Mutating a nanobody against a 2'-5' RNA ligase family protein

Target, a 2'-5' RNA ligase family protein from Microbacterium: MPEPRYGIFLRPDPTLAWAVTQITHALRAQFGLLSSAAFPPHVTIQGSLAITTSVEELEAAVDRAITARPPLLLINTGIRTPDPGIPIDVHTDERGEPNTELQRLAHAIFDAVLPLGVVGDDRLSPRTPQAFHAHLSLASHDLARRPDLYREVRDFVEGLPIVIPSRSFCDTVSLFEFHTERSWYDAWWETLTWRHLRSWTLR

Starting nanobody, numbered sequentially along the chain: QVQLVESGGGLVQPGGSLRLSCAASRSISSFIYMGWYRQAPGKERESVASHTDDGRIFYADSVKGRFTISRDNAKNTVYLQMNSLKPEDTAVYYCTTLGPFDSGLSWGQGTQVTVSS

In silico complex, binder last:
């Protein structure tokens, strides 16, 4: 079995989370698309971390990074294109300007996890703040393997009678541990299991 | 995270050929998906060609038979050979990759292809 991976997520409020859940489960039922439905709705701040330290050190680093950080308002600016999947873009404010507290949170968490994560050859480093782009995925890796289905899936999503909220008040950061019997570079979603390790309330 | 460097764009006459390259800063064997997109002025961006780590290859109907995607793992490079070019192929062409679990999408800067007399 591959070593576990870790994710640090901003939790959408229940209204956005429910809308995302309804869509991802409709896609699973209609197209067999599993990857976005395999774990709870989320905005990835840092994903797929392979650590060289203990889980306790990771928790402590995240704890320090989020101390005294305020809740966030995310603005849904629509489905981001081009993309081989279907992400909801929540990266900027409604004017298209940087979401300052989101950027500060992303910077703080990057700085905290960089010394703990595995870095090297063909492995991915923690995502830098410059490469960070906040989104919630409605469809991801398994749709990306099927570009022949993209337009049909996109039209299906746009035709669903599900209103995706334009705003999400987010006050929770979560740390998850992930396991799969597959490769992290292949069909990881088929056997993905996760364990919620800790949540923090932003104040 | 991963850097993608595109090359090979330019001006070509109808019926001509171009070869686009996308060099990755890391091993391309670690990417589930590598693809080419294009966007013409006033048009929605569209998938042109892609290949996956499990060997699937896809082409848009508008380019089938004229374009060929390929890769060279030793050079960490994906290619798009474009033959029998038409004015309708004029667009900015983008290379993109999708890495492992929850690693995010990476894009190149785009390269202009112009097919004109």
């Amino acid at each position: 079995m591959p070593e576990p991976r870790y994710g640090i997520f901003l939790r959408p409020d229940p209204t956005l989370a429910w809308a995302v859940t309804q869509i991802t489960h409709a896609l699973r039922a209609q197209f067999g698309l599993l990857s976005s439905a395999a774990f709870p709705p989320h905005v990835t701040i840092q994903g797929s971390l392979a650590i060289t330290t203990s889980v306790e050190e990771l928790e402590a680093a995240v704890d320090r990074a989020i101390t005294a950080r305020p809740p966030l308002l995310l603005i849904n600016t629509g489905i981001r294109t081009p993309d081989p999947g279907i992400p909801i873009d929540v990266h900027t404010d409604e004017r298209g300007e940087p979401n300052t507290e989101l950027q500060r949170l992303a910077h703080a968490i990057f700085d905290a996890v960089l010394p703990l994560g595995v870095v090297g050859d063909d492995r991915l480093s923690p995502r830098t703040p410059q490469a960070f782009h906040a989104h919630l995925s409605l469809a991801s890796h398994d749709l990306a393997r099927r570009p022949d289905l993209y337009r049909e899936v996109r039209d299906f999503v746009e035709g669903l009678p599900i209103v995706i909220p334009s705003r999400s008040f987010c006050d929770t950061v979560s740390l998850f541990e992930f396991h799969t019997e597959r490769s992290w570079y292949d069909a990881w979603w088929e056997t993905l299991t996760w364990r919620h390790l800790r949540s923090w309330t932003l104040r | 995270q991963v850097q993608l460097v595109e090359s090979g764009g330019g001006l070509v006459q109808p019926g001509g050929s171009l070869r686009l390259s996308c060099a990755a800063s890391r091993s391309i064997s670690s990417f589930i998906y590598m693809g080419w997109y294009r966007q013409a002025p006033g048009k929605e961006r569209e998938s042109v060609a892609s290949h996956t780590d499990d060997g699937r290859i896809f082409y848009a109907d508008s380019v089938k038979g004229r374009f060929t995607i390929s890769r060279d793992n030793a050079k960490n490079t994906v290619y798009l050979q474009m033959n029998s070019l038409k004015p309708e192929d004029t667009a900015v062409y983008y290379c993109t990759t999708l890495g492992p679990f929850d690693s995010g999408l990476s894009w190149g800067q785009g390269t202009q292809v112009t097919v004109s007399s």

All structures and binding effects here are computed predictions, not laboratory measurements.

Q: What is the predicted binding consequence of L98W and F101H in CDR3?

A: Essentially unaltered binding, so the starting design remains the baseline. Trp98 keeps target His141 and adds Pro84, Ser140 and Ala144. His101 holds target Trp184 and Trp188 but gives up hydrophobic partners including Phe39 and Phe178. Gains and losses may cancel.

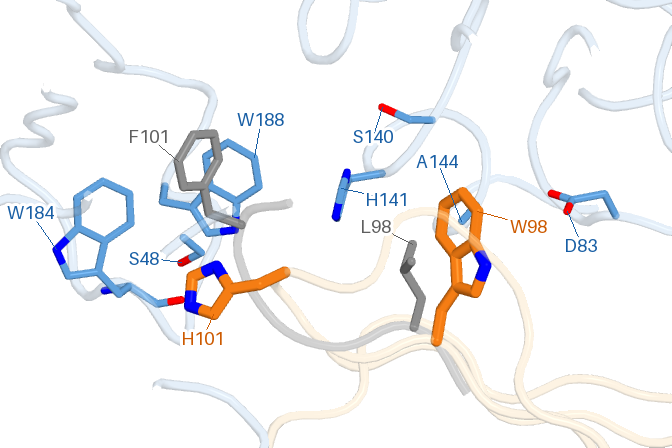
L98W and F101H near target His141 and Trp184, with old side chains gray, new ones orange and target residues blue. Each close-up shows one of several predicted models, with close polar atoms joined by dashes; only those that persist from model to model count as bonds in the text.

Q: Judge the CDR3 mutant with D102T and S103K: does predicted binding drop?

A: Yes, it drops. Thr102 trades the aspartate's hydrogen bond to target Thr44 for one to the Ser48 backbone. Lys103 replaces a scarcely engaged serine and lies against target Arg123, where another positive charge may be unwelcome.

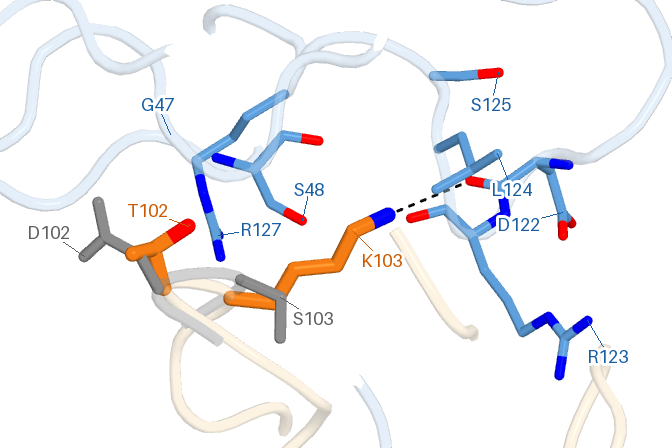
D102T and S103K beside target Gly47, Ser48, Arg123 and Arg127.

Q: What would you expect F101V, D102Y and L105I, all in CDR3, to do to binding?

A: Probably weaken it. The smaller Val101 loses target Phe39, Phe178 and Trp188, Tyr102 leaves target Thr44 for Asp122 and Arg123, and Ile105 loses target Asp83. Reduced hydrophobic packing is one possible cause.

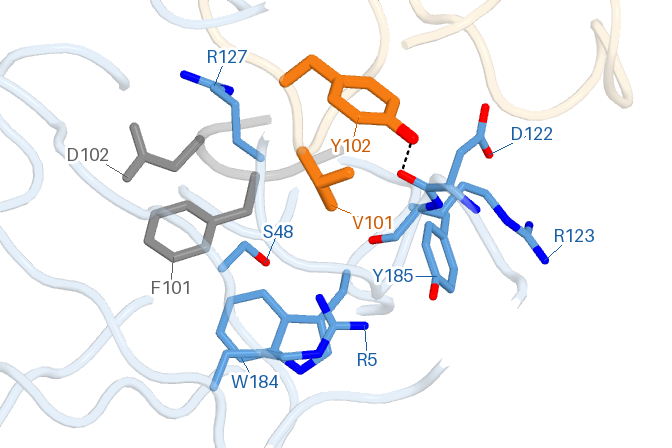
F101V and D102Y with target Asp122, Arg123, Trp184 and Tyr185.

Q: Any predicted binding penalty from D53A in CDR2 with D102K in CDR3?

A: None, and no bonus either. Ala53 loses the salt bridge to target Arg145, but binder Asp54 takes it over, perhaps compensating. Despite the reversed charge, Lys102 still hydrogen-bonds to target Thr44, and it adds a bond to His42.

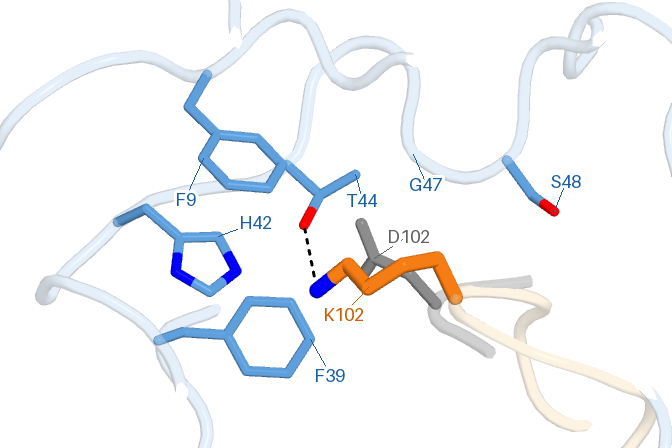
D102K among target Phe9, Phe39, His42 and Thr44.

Q: Do F58Y in CDR2 and G99D in CDR3 bring stronger predicted binding than the baseline's?

A: No; it roughly matches the baseline. Tyr58 keeps target Pro147 but loses Asp148. Asp99 preserves the hydrogen bond to target His141, which uses the binder's backbone and so need not depend on the side chain.

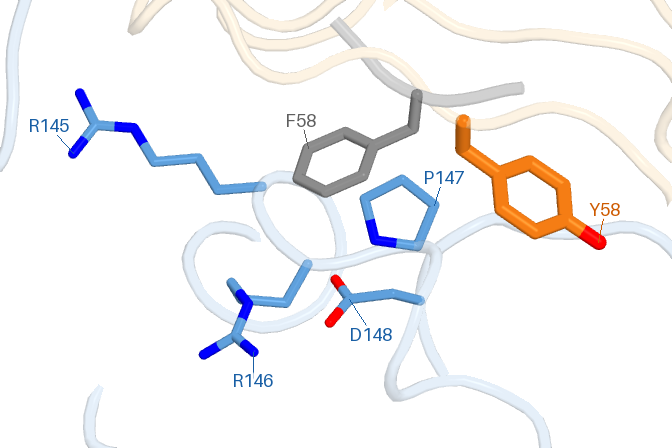
F58Y next to target Pro147 and Asp148.

Q: How would you summarise the effect of Y33I in CDR1 with D102N and S103H in CDR3?

A: Reduced binding is predicted. Ile33 keeps target Pro84 but loses Ala144, and neighbouring binder Ile32 loses target Arg145. Asn102 retains the hydrogen bond to target Thr44, and His103 gains one to the target's Arg123 backbone, so thinner CDR1 packing may be responsible.

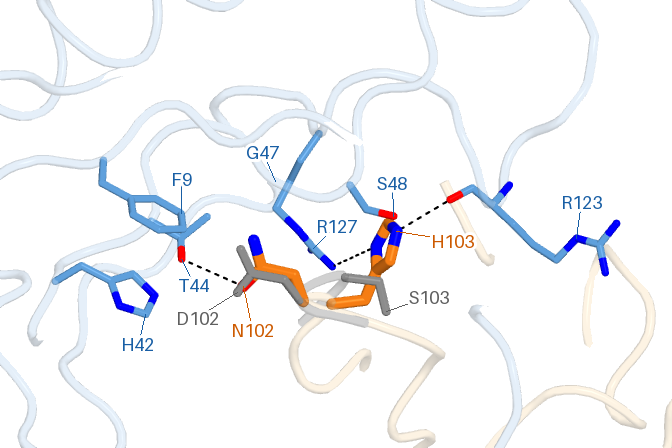
D102N and S103H near target Thr44, Gly47 and Arg123.

Q: Judge D102N with S103D in CDR3: does predicted binding drop?

A: No, it holds steady, and the baseline stays. This time Asn102 loses the bond to target Thr44, while its backbone bonds to Arg127. Asp103, like the serine, only grazes the target. The Thr44 bond seems replaceable.

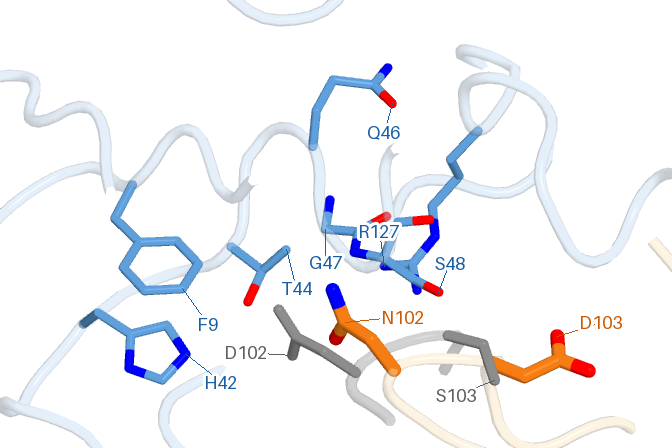
D102N and S103D alongside target Thr44, Ser48 and Arg127.

Q: What, if anything, would you expect Y33F in CDR1 and S103Y in CDR3 to do to binding?

A: Probably strengthen it, and this mutant becomes the baseline. Where serine made little contact, Tyr103 rests against target Asp83, His135, Ser140 and His141, hydrogen-bonding to Asp83 and the Gly85 backbone. Phe33 adds target Pro147, and binder Asp102 gains a salt bridge to target Arg127. A large ring with a polar tip plausibly fills unused space at 103, though neither mutation is tested alone.

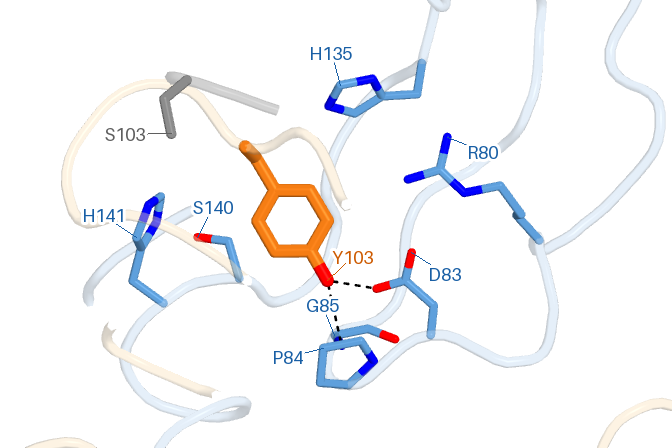
S103Y with target Asp83, Gly85, His135 and His141, the old binder overlaid on the new pose.

Q: Any predicted binding penalty from F58Y in CDR2 with Y103G and G104A in CDR3?

A: Yes, a penalty. Gly103 has no side chain to sustain the tyrosine's packing and hydrogen bonds, Ala104 only brushes target His135, and Tyr58 loses target Asp148. Since F58Y was tolerated earlier, the missing ring at 103 is the likelier cause.

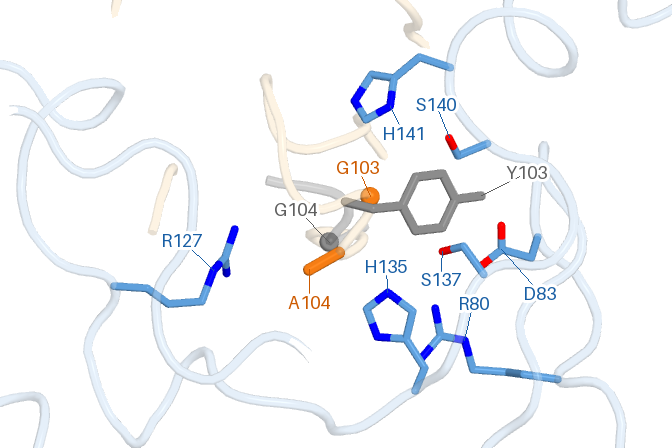
Y103G and G104A near target Asp83, Arg127 and His135.

Q: Do D54Y in CDR2 and L98F in CDR3 bring about stronger binding than the baseline's?

A: No, predicted binding weakens. Both positions gain contact: Tyr54 hydrogen-bonds to target Arg145, and Phe98 meets target Pro84, Ser140, His141 and Ala144. Binder Tyr103 loses its bond to target Gly85, but the contacts do not clearly explain the result.

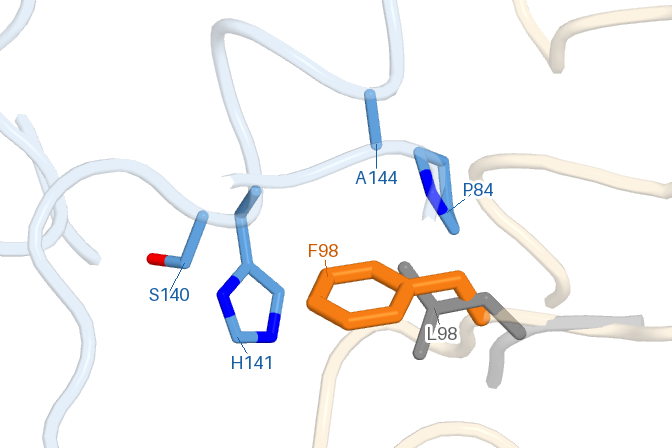
L98F facing target Pro84, Ser140, His141 and Ala144.

Q: What is the predicted binding consequence of D54S in CDR2 with F101L in CDR3?

A: Enhanced binding, and both mutations join the baseline. Phe101 had been resting on target Ser48, whereas Leu101 reaches target Arg5, Trp184 and Tyr185, perhaps fitting those aromatic rings better. Ser54 stays peripheral, while binder Arg56 gains a salt bridge to target Asp148. The improvement comes even though binder Tyr103 loses its hydrogen bonds to target Asp83 and Gly85.

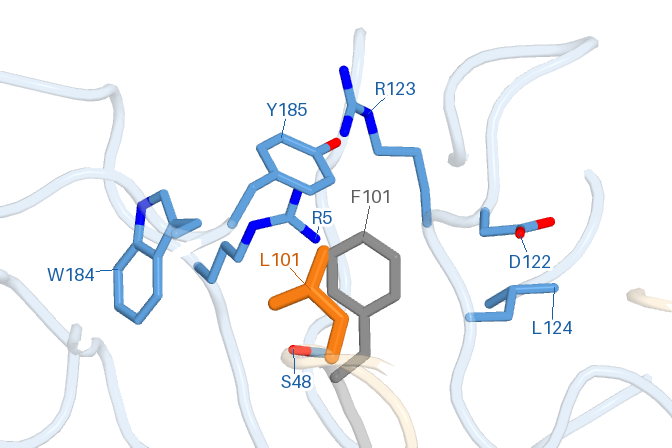
F101L beside target Arg5, Trp184 and Tyr185.

Q: Judge I32L and F33Y in CDR1 with L101T in CDR3: does predicted binding drop?

A: No, it climbs, and all three are carried forward. Leu32 keeps target His141 and adds Arg145 and Trp189, while Tyr33 makes the same contacts as phenylalanine. Thr101 loses target Arg5 but holds Trp184 and Tyr185, and its backbone bonds to target Arg127. Leucine's different branching and the new backbone bond may both help.

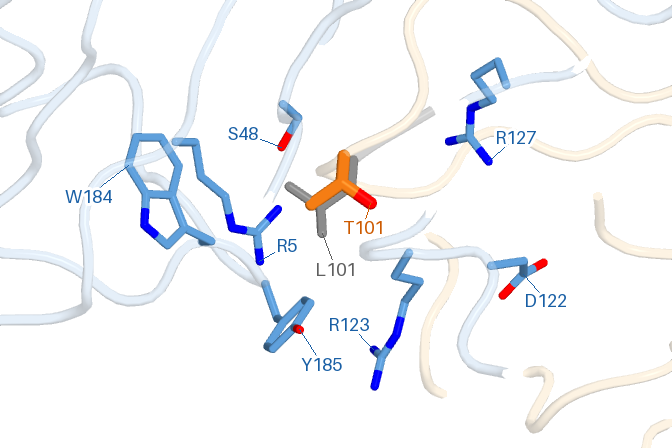
L101T with target Arg127, Trp184 and Tyr185.

Q: How would you expect S54T in CDR2 and D102S in CDR3 to affect binding?

A: They probably weaken it. Thr54 gains contact with target Arg145, but Ser102 loses the salt bridge to target Arg127, keeping only its backbone bond to His141. Binder Thr101 and Tyr103 also lose contacts. The negative charge, dispensable in the starting design, seems to matter now that it has a partner.

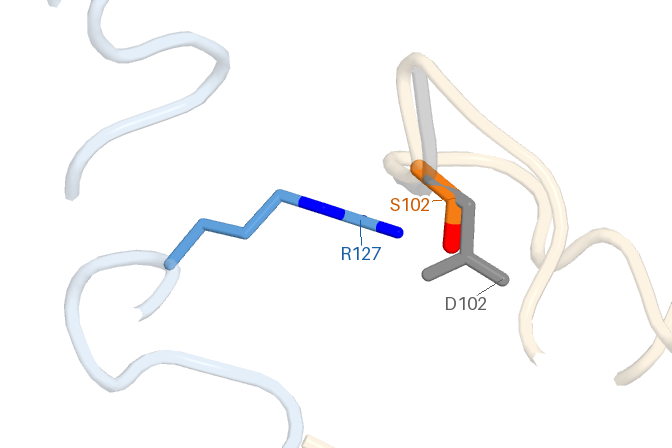
D102S opposite target Arg127.

Q: Any predicted binding penalty from Y33A in CDR1 with T101F and Y103P in CDR3?

A: Yes, a large one. Ala33 no longer reaches target Pro84 or Ala144, and Phe101 exchanges target Tyr185 for Ser48. In this baseline, Tyr103 lies against target Thr44, Gln46, Gly47 and Arg127 and hydrogen-bonds to Gly47 and His135. Pro103 gives all that up, touching target Ser140 and His141 instead. Removing both tyrosines plausibly costs much packing, and proline also restricts the backbone.

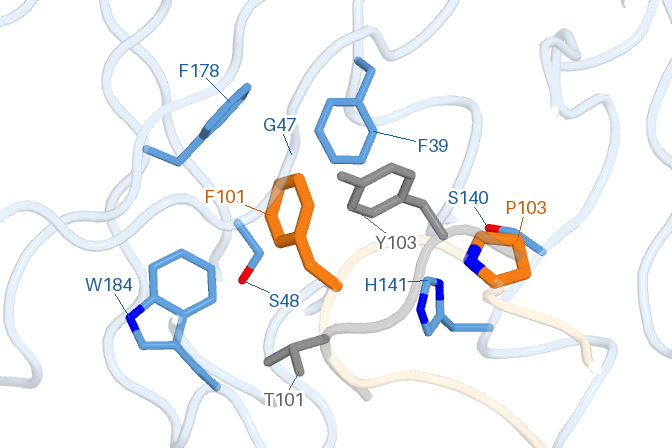
T101F and Y103P near target Ser48, Ser140, His141 and Trp184.

Q: Do T101L and Y103A in CDR3 give stronger binding than the baseline's?

A: No, predicted binding weakens sharply, and the pose shifts. Leu101 finds hydrophobic partners in target Phe178, Trp188 and Leu192, but Ala103 makes only a backbone bond to target Arg127. Leucine served at 101 in an earlier baseline, which points to the lost tyrosine as the main cost.

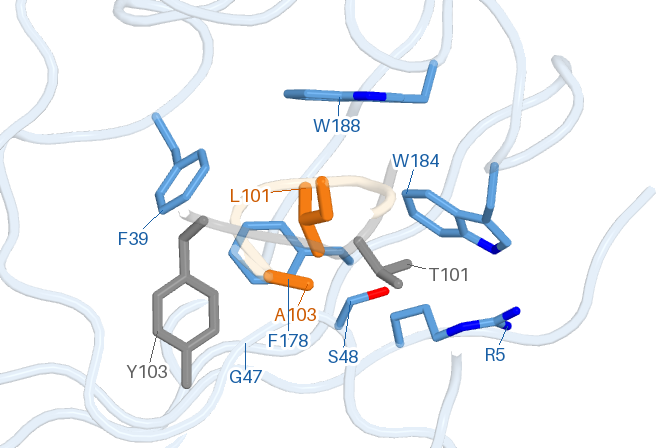
T101L and Y103A with target Gly47, Phe178 and Trp188, the old binder overlaid on the new pose.

Q: How would you summarise the effect of S30A in CDR1, S50A in CDR2 and D102W in CDR3?

A: Greatly reduced binding is predicted. Both serines were marginal; Ala30 has no stable contact, and Ala50 meets target Pro147. Trp102 touches target Ser125 but loses the Arg127 salt bridge and the His141 backbone bond. The binder shifts position, possibly to accommodate the bulky ring.

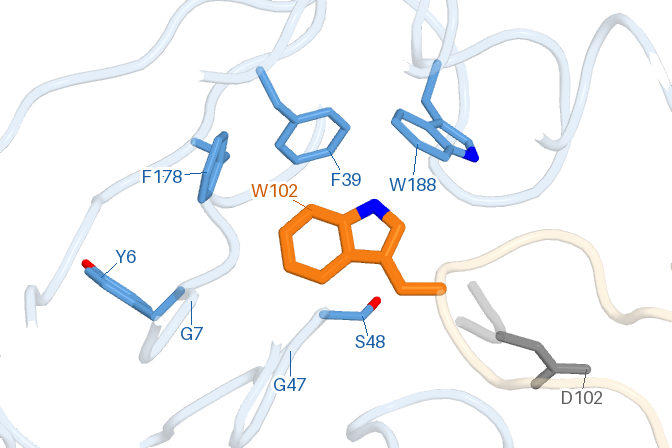
D102W shown with target Phe39, Gly47, Ser48 and Trp188.

The best design carries I32L, D54S, F101T and S103Y, with Tyr33 restored, and is predicted to bind far better than the start: QVQLVESGGGLVQPGGSLRLSCAASRSISSFLYMGWYRQAPGKERESVASHTDSGRIFYADSVKGRFTISRDNAKNTVYLQMNSLKPEDTAVYYCTTLGPTDYGLSWGQGTQVTVSS

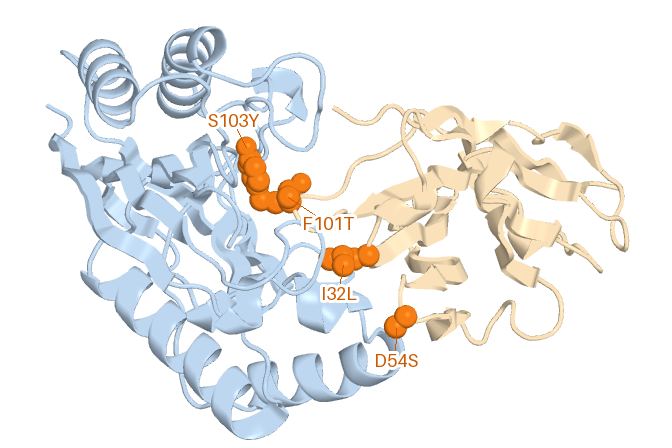
The whole final complex, with the target pale blue, the binder pale orange and side chains that differ from the start as orange spheres.

The predictions favor an interface centred on CDR3, although every mutant combines mutations, so individual roles are inferred. They favor tyrosine at binder position 103, offering packing and hydrogen bonds around target Thr44, Gln46 and Gly47, and aspartate at 102, paired with target Arg127. At 101, a modest threonine or leucine suffices against target Trp184 and Tyr185.

Elsewhere, they favor leucine at binder position 32, reaching target Arg145 and Trp189, and an aromatic ring at 33 over target Pro84 and Ala144. In the best design, binder Asp53 and Arg56 form salt bridges to target Arg145 and Asp148, respectively, and position 54 stays small.

The predictions disfavor mutants that remove the ring at binder position 33 or 103, put a bulky aromatic at 102, or break that position's salt bridge once it has formed. Mutants with larger rings at 98 add contact without any predicted gain.